Biochemist: The target is a PEBP-like protein from Clonostachys: MSQTPPGYKYSTDQALTVTVANAAVAPGSYVPIQTLSEPVASPGLDFSNISSTSAHVVVMLDLDPPLADEDRKYAPLLHWLTAIPSGVSSLAANDTTTEAIAPYVPPQPPAGSAPHRYVTLLLKDTRDKFSAPAGFEGPYEDLFARVNFDLDGFIKAGGFEIEAAHWFTTKPAE

The starting minibinder is: KKEKSAEFVAELGKAAAKAFEELAEQGKSPSEIWKEMARRMLKRFSEYSEELVRDDLYLIFLGLLAKYQRRKAAQ

A model of the two together, with the target as the first chain:
Amino acid sequence: MSQTPPGYKYSTDQALTVTVANAAVAPGSYVPIQTLSEPVASPGLDFSNISSTSAHVVVMLDLDPPLADEDRKYAPLLHWLTAIPSGVSSLAANDTTTEAIAPYVPPQPPAGSAPHRYVTLLLKDTRDKFSAPAGFEGPYEDLFARVNFDLDGFIKAGGFEIEAAHWFTTKPAE
Amino acid sequence: KKEKSAEFVAELGKAAAKAFEELAEQGKSPSEIWKEMARRMLKRFSEYSEELVRDDLYLIFLGLLAKYQRRKAAQ
Repeated sequence: MSQTPPGYKYSTDQALTVTVANAAVAPGSYVPIQTLSEPVASPGLDFSNISSTSAHVVVMLDLDPPLADEDRKYAPLLHWLTAIPSGVSSLAANDTTTEAIAPYVPPQPPAGSAPHRYVTLLLKDTRDKFSAPAGFEGPYEDLFARVNFDLDGFIKAGGFEIEAAHWFTTKPAE
Repeated sequence: KKEKSAEFVAELGKAAAKAFEELAEQGKSPSEIWKEMARRMLKRFSEYSEELVRDDLYLIFLGLLAKYQRRKAAQ
């Protein structure tokens, strides 16, 4: 079973476990925005099911900004980009032990939008030490730098390989 | 309606940051902050199209929200 949205260019059968508000989020499920906002925190990740000792890169994307089927002009929007050292197979919720290349931005589809699809990719990184590929250094504090994130270019430039994925949807509060 | 300018972006960013801090201090949720911030900026910047204001404001809002989260985590 694919762990990415139907019709998405990238696919894998390998699941990444994503935990929000102390509960694993079922792949492809709808998550109420209140669950993602109370508190606002990066999700926990578990990928101990993967037989690999490599380093990893985590990329979280919104596939539908700003208004889903009406207007996806900002898609994909980079919500999180962080490196995970070799030998590490999980990340605690609201991790503060590593410095993300693109700090976590919580899902917050704007009022009036249909649901947005949020994809988290776990990429295998075979290099000794992560360095952002040329053109992907950021800074990413300015969200205008995160618009139309070139995922294909990022994967190619870093020589990354998709190892696992997760996705969910959420929509604006009523 | 007026076209986007560097002055518009700077003024929208300043007004949005002020509104965000005020609403966050009141304990508003991120959804509540977005709704009220959008209402204020659409009114204040009414000489610009609603699409331009909403689109730029959304990216500014997400940046402010992410920054706020990092500050709370560091406390």

Structural biologist: All the structures and effects we discuss are computed, not measured by experiment.

Biochemist: The first design combines K35F in the binder's helix 2 with L62V in helix 3. What happens?

Structural biologist: Predicted binding is sharply reduced. In the starting design, our reference, K35 hydrogen-bonds to the backbone of target E174, and L62 rests against target V105 and L143. Phenylalanine cannot donate that bond and valine has less reach, but no reliable pose emerges to show which matters.

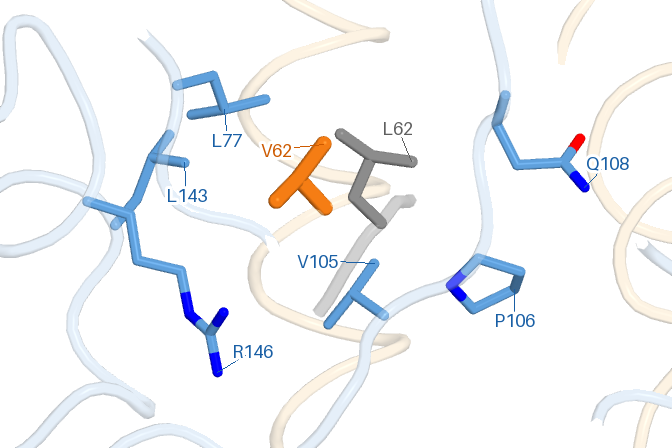
L62V near target V105 and L143, with the old side chain gray, the new one orange and target residues blue. These views use one predicted model apiece and draw its polar contacts as dashes; only those that persist from model to model count as bonds in the text.

Biochemist: What about Y58I with L59T, both in helix 3?

Structural biologist: The modelled interaction gets much weaker, and the binder sits differently. Y58 originally touches target Q108 and P110 and hydrogen-bonds to the Q108 backbone, while L59 nestles among target Y74, L143, F144 and V147. Now T59 takes over the tyrosine's partners, and I58 meets target V105 and L143. Small, polar threonine is probably a poor substitute in leucine's hydrophobic patch.

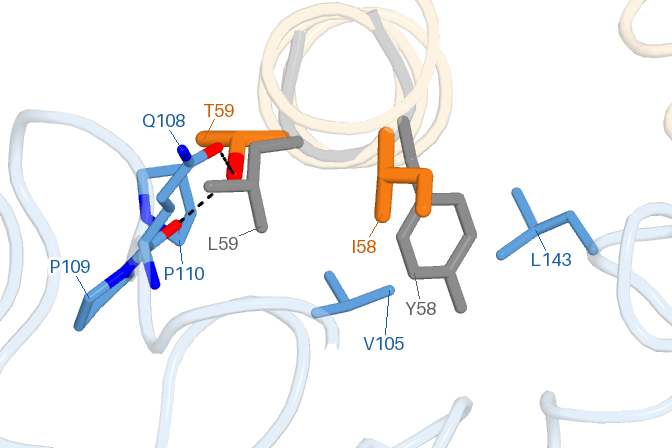
Y58I and L59T near target V105, Q108, P110 and L143, with the old binder laid onto the new pose.

Biochemist: And S31R in helix 2 with R70F in helix 3?

Structural biologist: Computed binding goes down a long way. S31 only grazes the target, whereas R31 reaches its Q34 and A173 and forms a salt bridge with its E38. F70 keeps arginine's contact with target P103 and adds E141. But binder P30 leaves target S37, and K35 loses its hydrogen bond, so the bulkier residues may disturb how helix 2 sits.

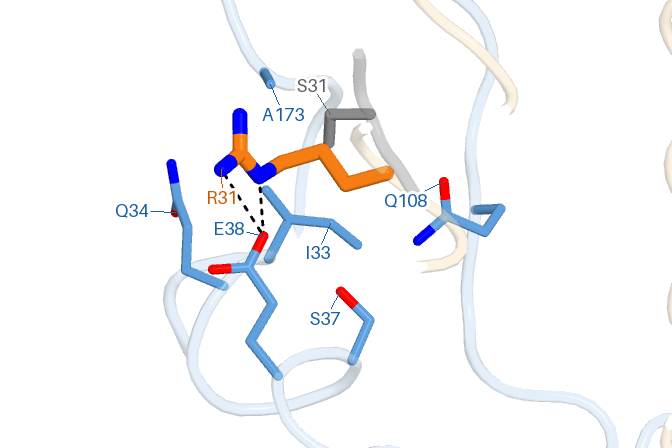
S31R beside target Q34, E38 and A173.

Biochemist: How does S29T, in the loop before helix 2, do with Q69M in helix 3?

Structural biologist: Predicted binding is greatly improved, and this becomes the reference. Q69 touches only target V40, while M69 spreads across V40, A41, Y104 and P106. Binder L59 also picks up target L77. T29 just brushes target E38, where serine has no steady contact. Flexible, nonpolar methionine on a largely hydrophobic surface is the likelier explanation, though the mutations come together.

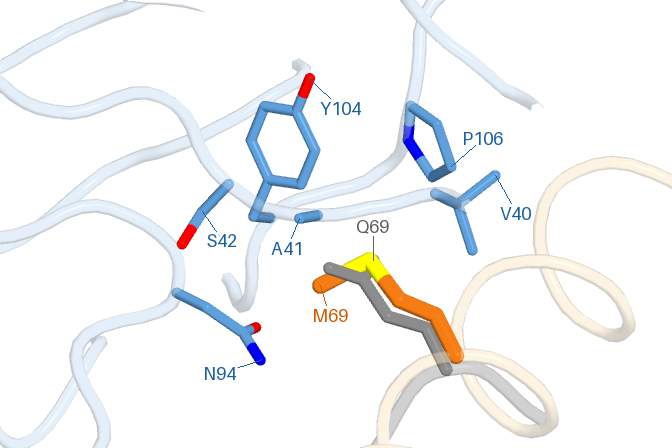
Q69M among target V40, A41, Y104 and P106.

Biochemist: With those carried forward, what do K4H near the N-terminus and F61K in helix 3 do?

Structural biologist: They make the modelled interaction far weaker. H4 loses lysine's faint contact with target F144. F61 lies against target Q108, which K61 hardly reaches. The pose shifts, separating binder W34 from target P110 and breaking the salt bridge from binder E51 to target K73. The ring's broad face may help hold the binder in place.

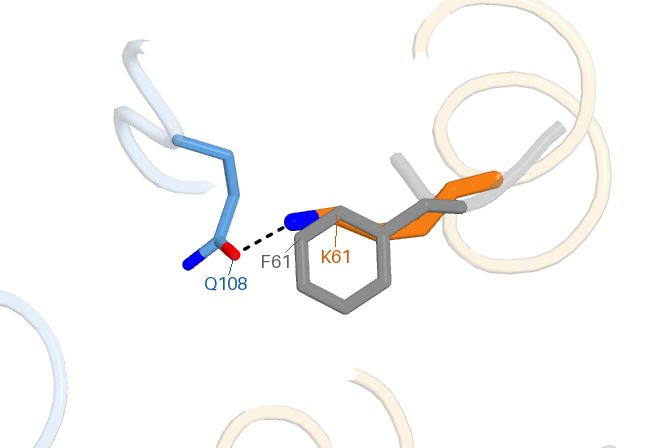
F61K beside target Q108.

Biochemist: Suppose helix 3 takes two conservative mutations, L62M and R70K.

Structural biologist: Computed binding goes down. M62 keeps target L143 but loses V105. K70 retains target P103, adds E141 and forms a salt bridge with E99. Meanwhile the binder shifts, losing the E51 salt bridge and the backbone hydrogen bond from its D55 to target Y74, although another D55 bond to Y74 appears. The new contacts apparently don't repay the losses.

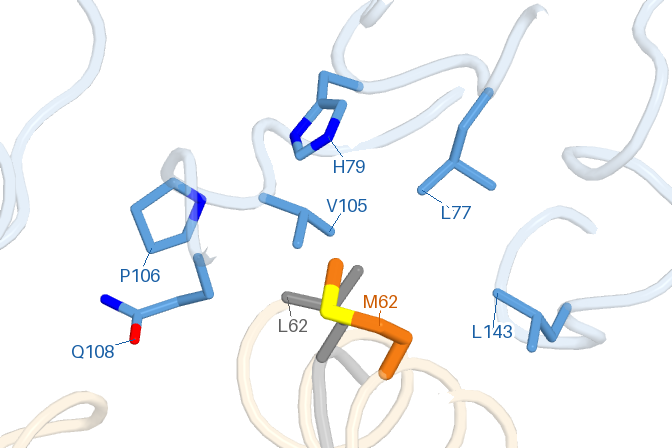
L62M near target V105 and L143.

Biochemist: What comes of E21K in helix 1 and A66G in helix 3?

Structural biologist: The modelled interaction gets stronger, making this the new reference. Position 21 has no steady target contact either way. A66 presses on target V105, whereas G66 only skims Y104, V105 and P106. Binder R70 gains a hydrogen bond to the backbone of target Y104, and Y58 gains target P66. Glycine usually costs helix stability, but losing the methyl may let this helix settle closer. I can't exclude a contribution from the charge reversal.

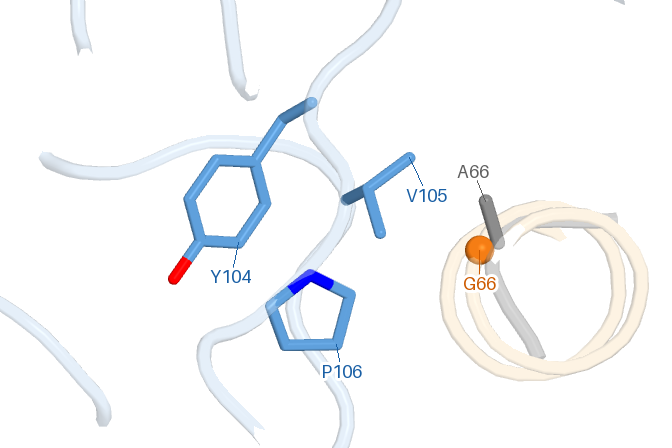
A66G facing target Y104, V105 and P106.

Biochemist: On that background, how do D56R and L62I fare in helix 3?

Structural biologist: Predicted binding is strongly reduced. D56 sits against target F144, which R56 scarcely touches. I62 trades target V105 and L143 for L77, and the pose shifts, pulling binder P30 and W34 off their partners. Isoleucine branches nearer the backbone than leucine, so shape may matter here as well as hydrophobicity.

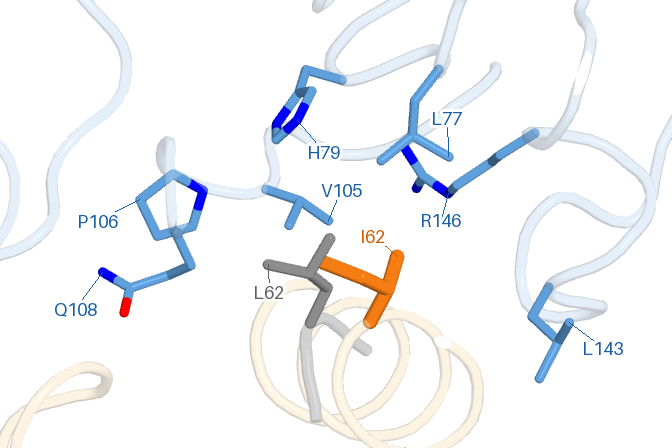
L62I near target L77, V105 and L143.

Biochemist: And D55A with R70T, toward opposite ends of that helix?

Structural biologist: Computed binding goes down steeply, leaving no trustworthy pose. Despite the nearby negative charge of target D71, D55 forms a salt bridge with target K73 and a backbone hydrogen bond with Y74. R70 contacts target A41 and P103 and bonds to the Y104 backbone. Alanine lacks the charge and threonine the reach, so both ends may lose an anchor.

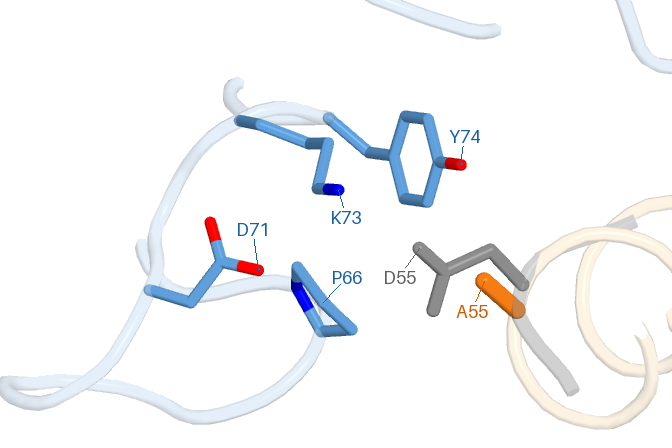
D55A near target D71, K73 and Y74.

Biochemist: What if two lysines change, K35M in helix 2 and K72R in helix 3?

Structural biologist: Predicted binding is essentially unchanged, so the reference stays. K35 now leans on target A111, which M35 touches only lightly. R72 meets target P39 just as lysine does. Neither contact seems to need lysine specifically.

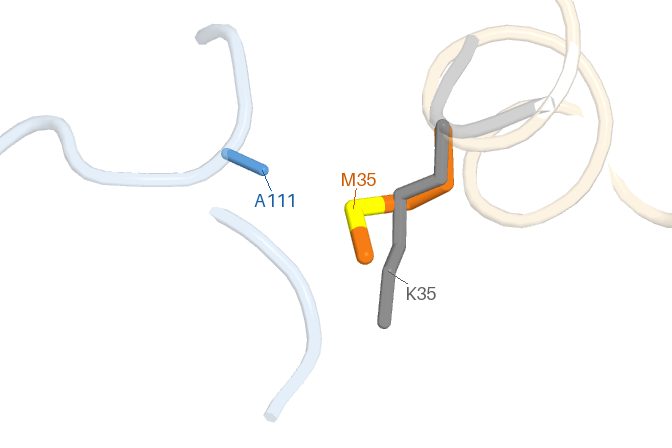
K35M beside target A111.

Biochemist: How about K72W and A73L, near the binder's C-terminus?

Structural biologist: The modelled interaction becomes much weaker, and the binder can't be placed with confidence. In the reference, K72 lies on target P39, and A73 fits against target V40 and A41. Both replacements are bulkier and could crowd that loop.

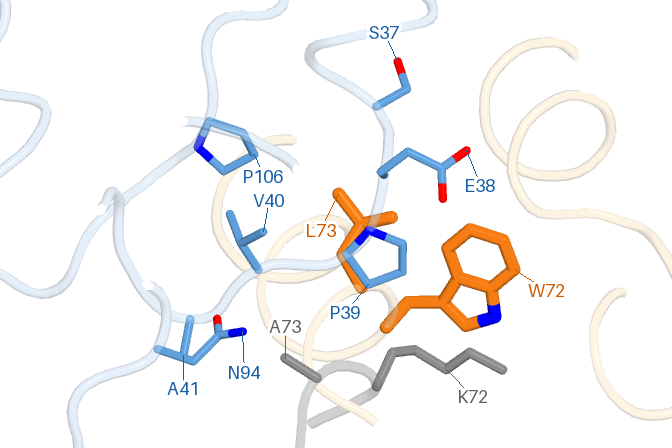
K72W and A73L, laid onto the reference pose, near target P39, V40 and A41.

Biochemist: What do L62K and M69I do in helix 3?

Structural biologist: Predicted binding is heavily reduced, with no dependable pose. Lysine would bring a charge to leucine's nonpolar site between target V105 and L143. M69, which in this reference lies against target S37 and P39, becomes shorter and branched. Either change could spoil the fit.

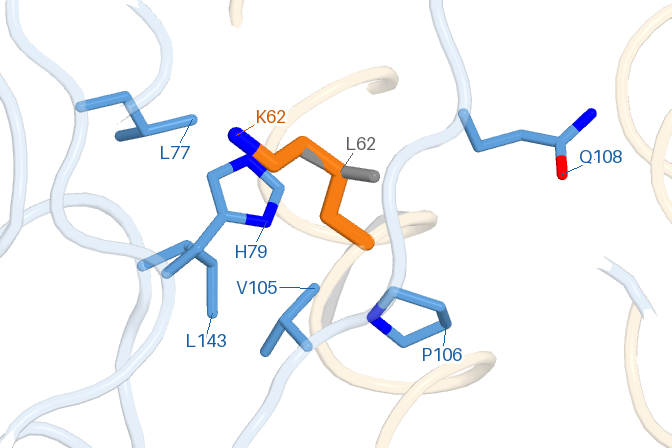
L62K, laid onto the reference pose, near target V105 and L143.

Biochemist: And E51D with M69F, in the same helix?

Structural biologist: Computed binding stays about level, and we keep the reference. The shorter D51 loses the salt bridge to target K73, but also escapes the like charge of target D71. F69 keeps target S37 and P39 and adds E38, V40 and P106, while binder W34 and R70 each lose a contact. Gains and losses may cancel, but there appears to be room for a ring at 69.

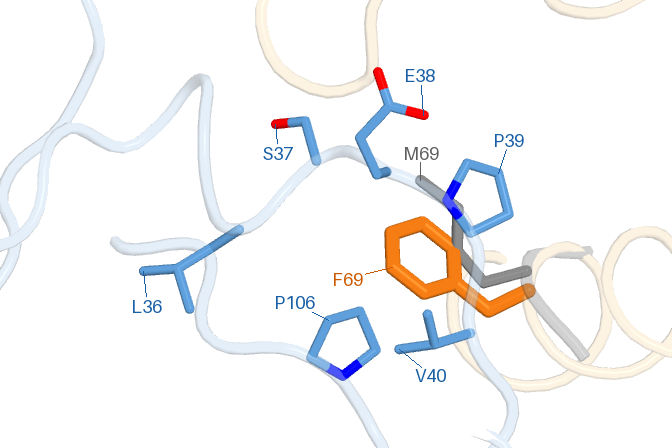
M69F among target S37, E38, P39, V40 and P106.

Biochemist: What about A16G in helix 1 and Y68H in helix 3?

Structural biologist: The modelled interaction holds roughly steady, so neither is kept. Neither position touches the target consistently, before or after, which probably explains the tolerance. Binder M69 does lose target S37, at no evident cost.

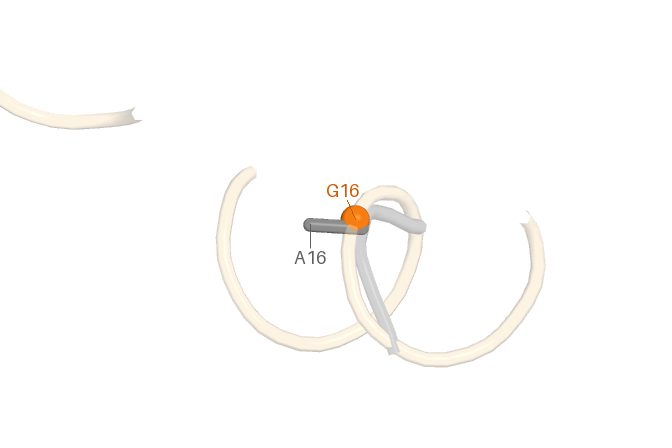
A16G, with no target residue close enough to be drawn.

Biochemist: How does helix 3 respond to L65F and A73E?

Structural biologist: Computed binding goes down markedly, and no credible pose is found. L65 fits against target P106 and Q108, where a rigid ring may be too large. Glutamate at 73 would bring bulk and charge to target V40 and A41. Both replacements of this alanine accompany large losses, suggesting limited space, though neither comes alone.

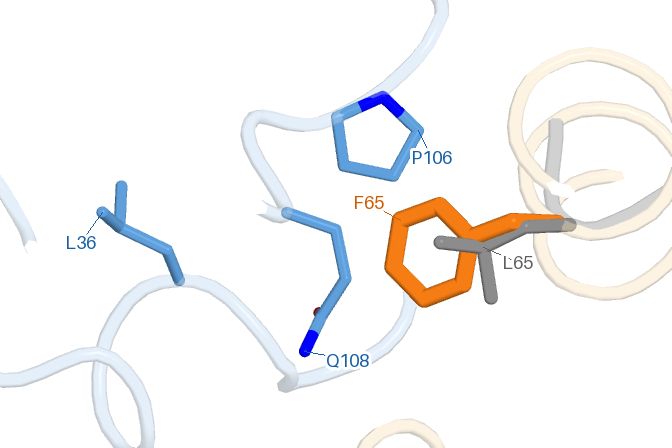
L65F, laid onto the reference pose, near target P106 and Q108.

Biochemist: And Y58E with G66N, also in helix 3?

Structural biologist: Predicted binding is severely reduced, and the pose is unresolved. Glutamate gives up the ring that lies against target P66, Q108 and P110, and the hydroxyl available to bond with the Q108 backbone. Asparagine adds polar bulk where glycine passes close to target V105. Both are plausible causes.

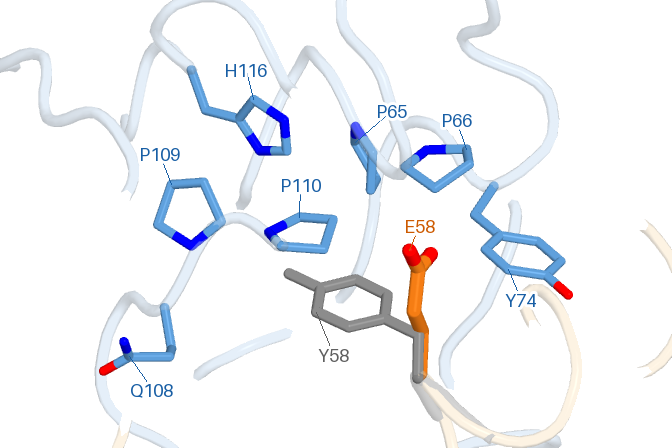
Y58E, laid onto the reference pose, near target P66, Q108 and P110.

Biochemist: Which design comes out best overall?

Structural biologist: The one carrying E21K, S29T, A66G and Q69M. Its predicted binding is greatly improved over the start, and its modelled interface is confident. Its sequence is: KKEKSAEFVAELGKAAAKAFKELAEQGKTPSEIWKEMARRMLKRFSEYSEELVRDDLYLIFLGLLGKYMRRKAAQ

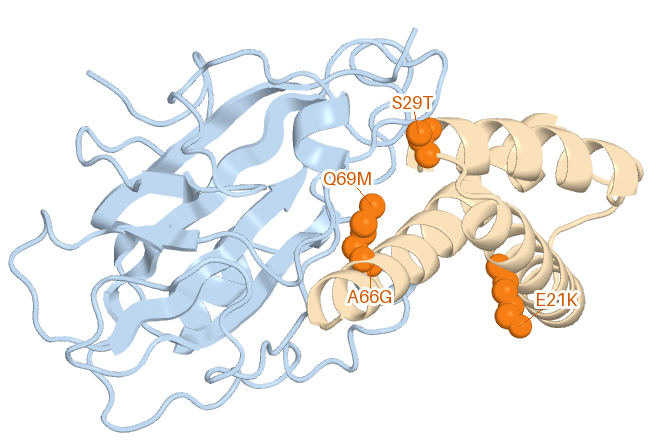
The whole final complex, with the target pale blue, the binder pale orange and side chains that differ from the start as orange spheres.

Biochemist: So what does this target want from a binder?

Structural biologist: The predictions favor an interface carried mainly by helix 3, though paired mutations make each preference an inference. At its center, they favor leucine at 59 for the hydrophobic patch around target Y74, L77, L143 and F144, and leucine at 62 for V105 and L143. Binder Y58, F61 and L65 cover the proline-rich target loop around Q108, supported by W34 from helix 2.

Polar anchors flank that center: an acidic residue at 55 for target K73, and arginine at 70 for the target Y104 backbone. Position 69 suits a large nonpolar side chain, methionine or perhaps phenylalanine, while 66 and 73 seem best kept tiny.

The predictions disfavor replacing L62, even with a similar hydrophobic residue, removing the rings at 58 and 61, putting a small polar residue at 59, and adding bulk at 65 or 73. A new salt bridge is unlikely to help if established contacts are lost to make it.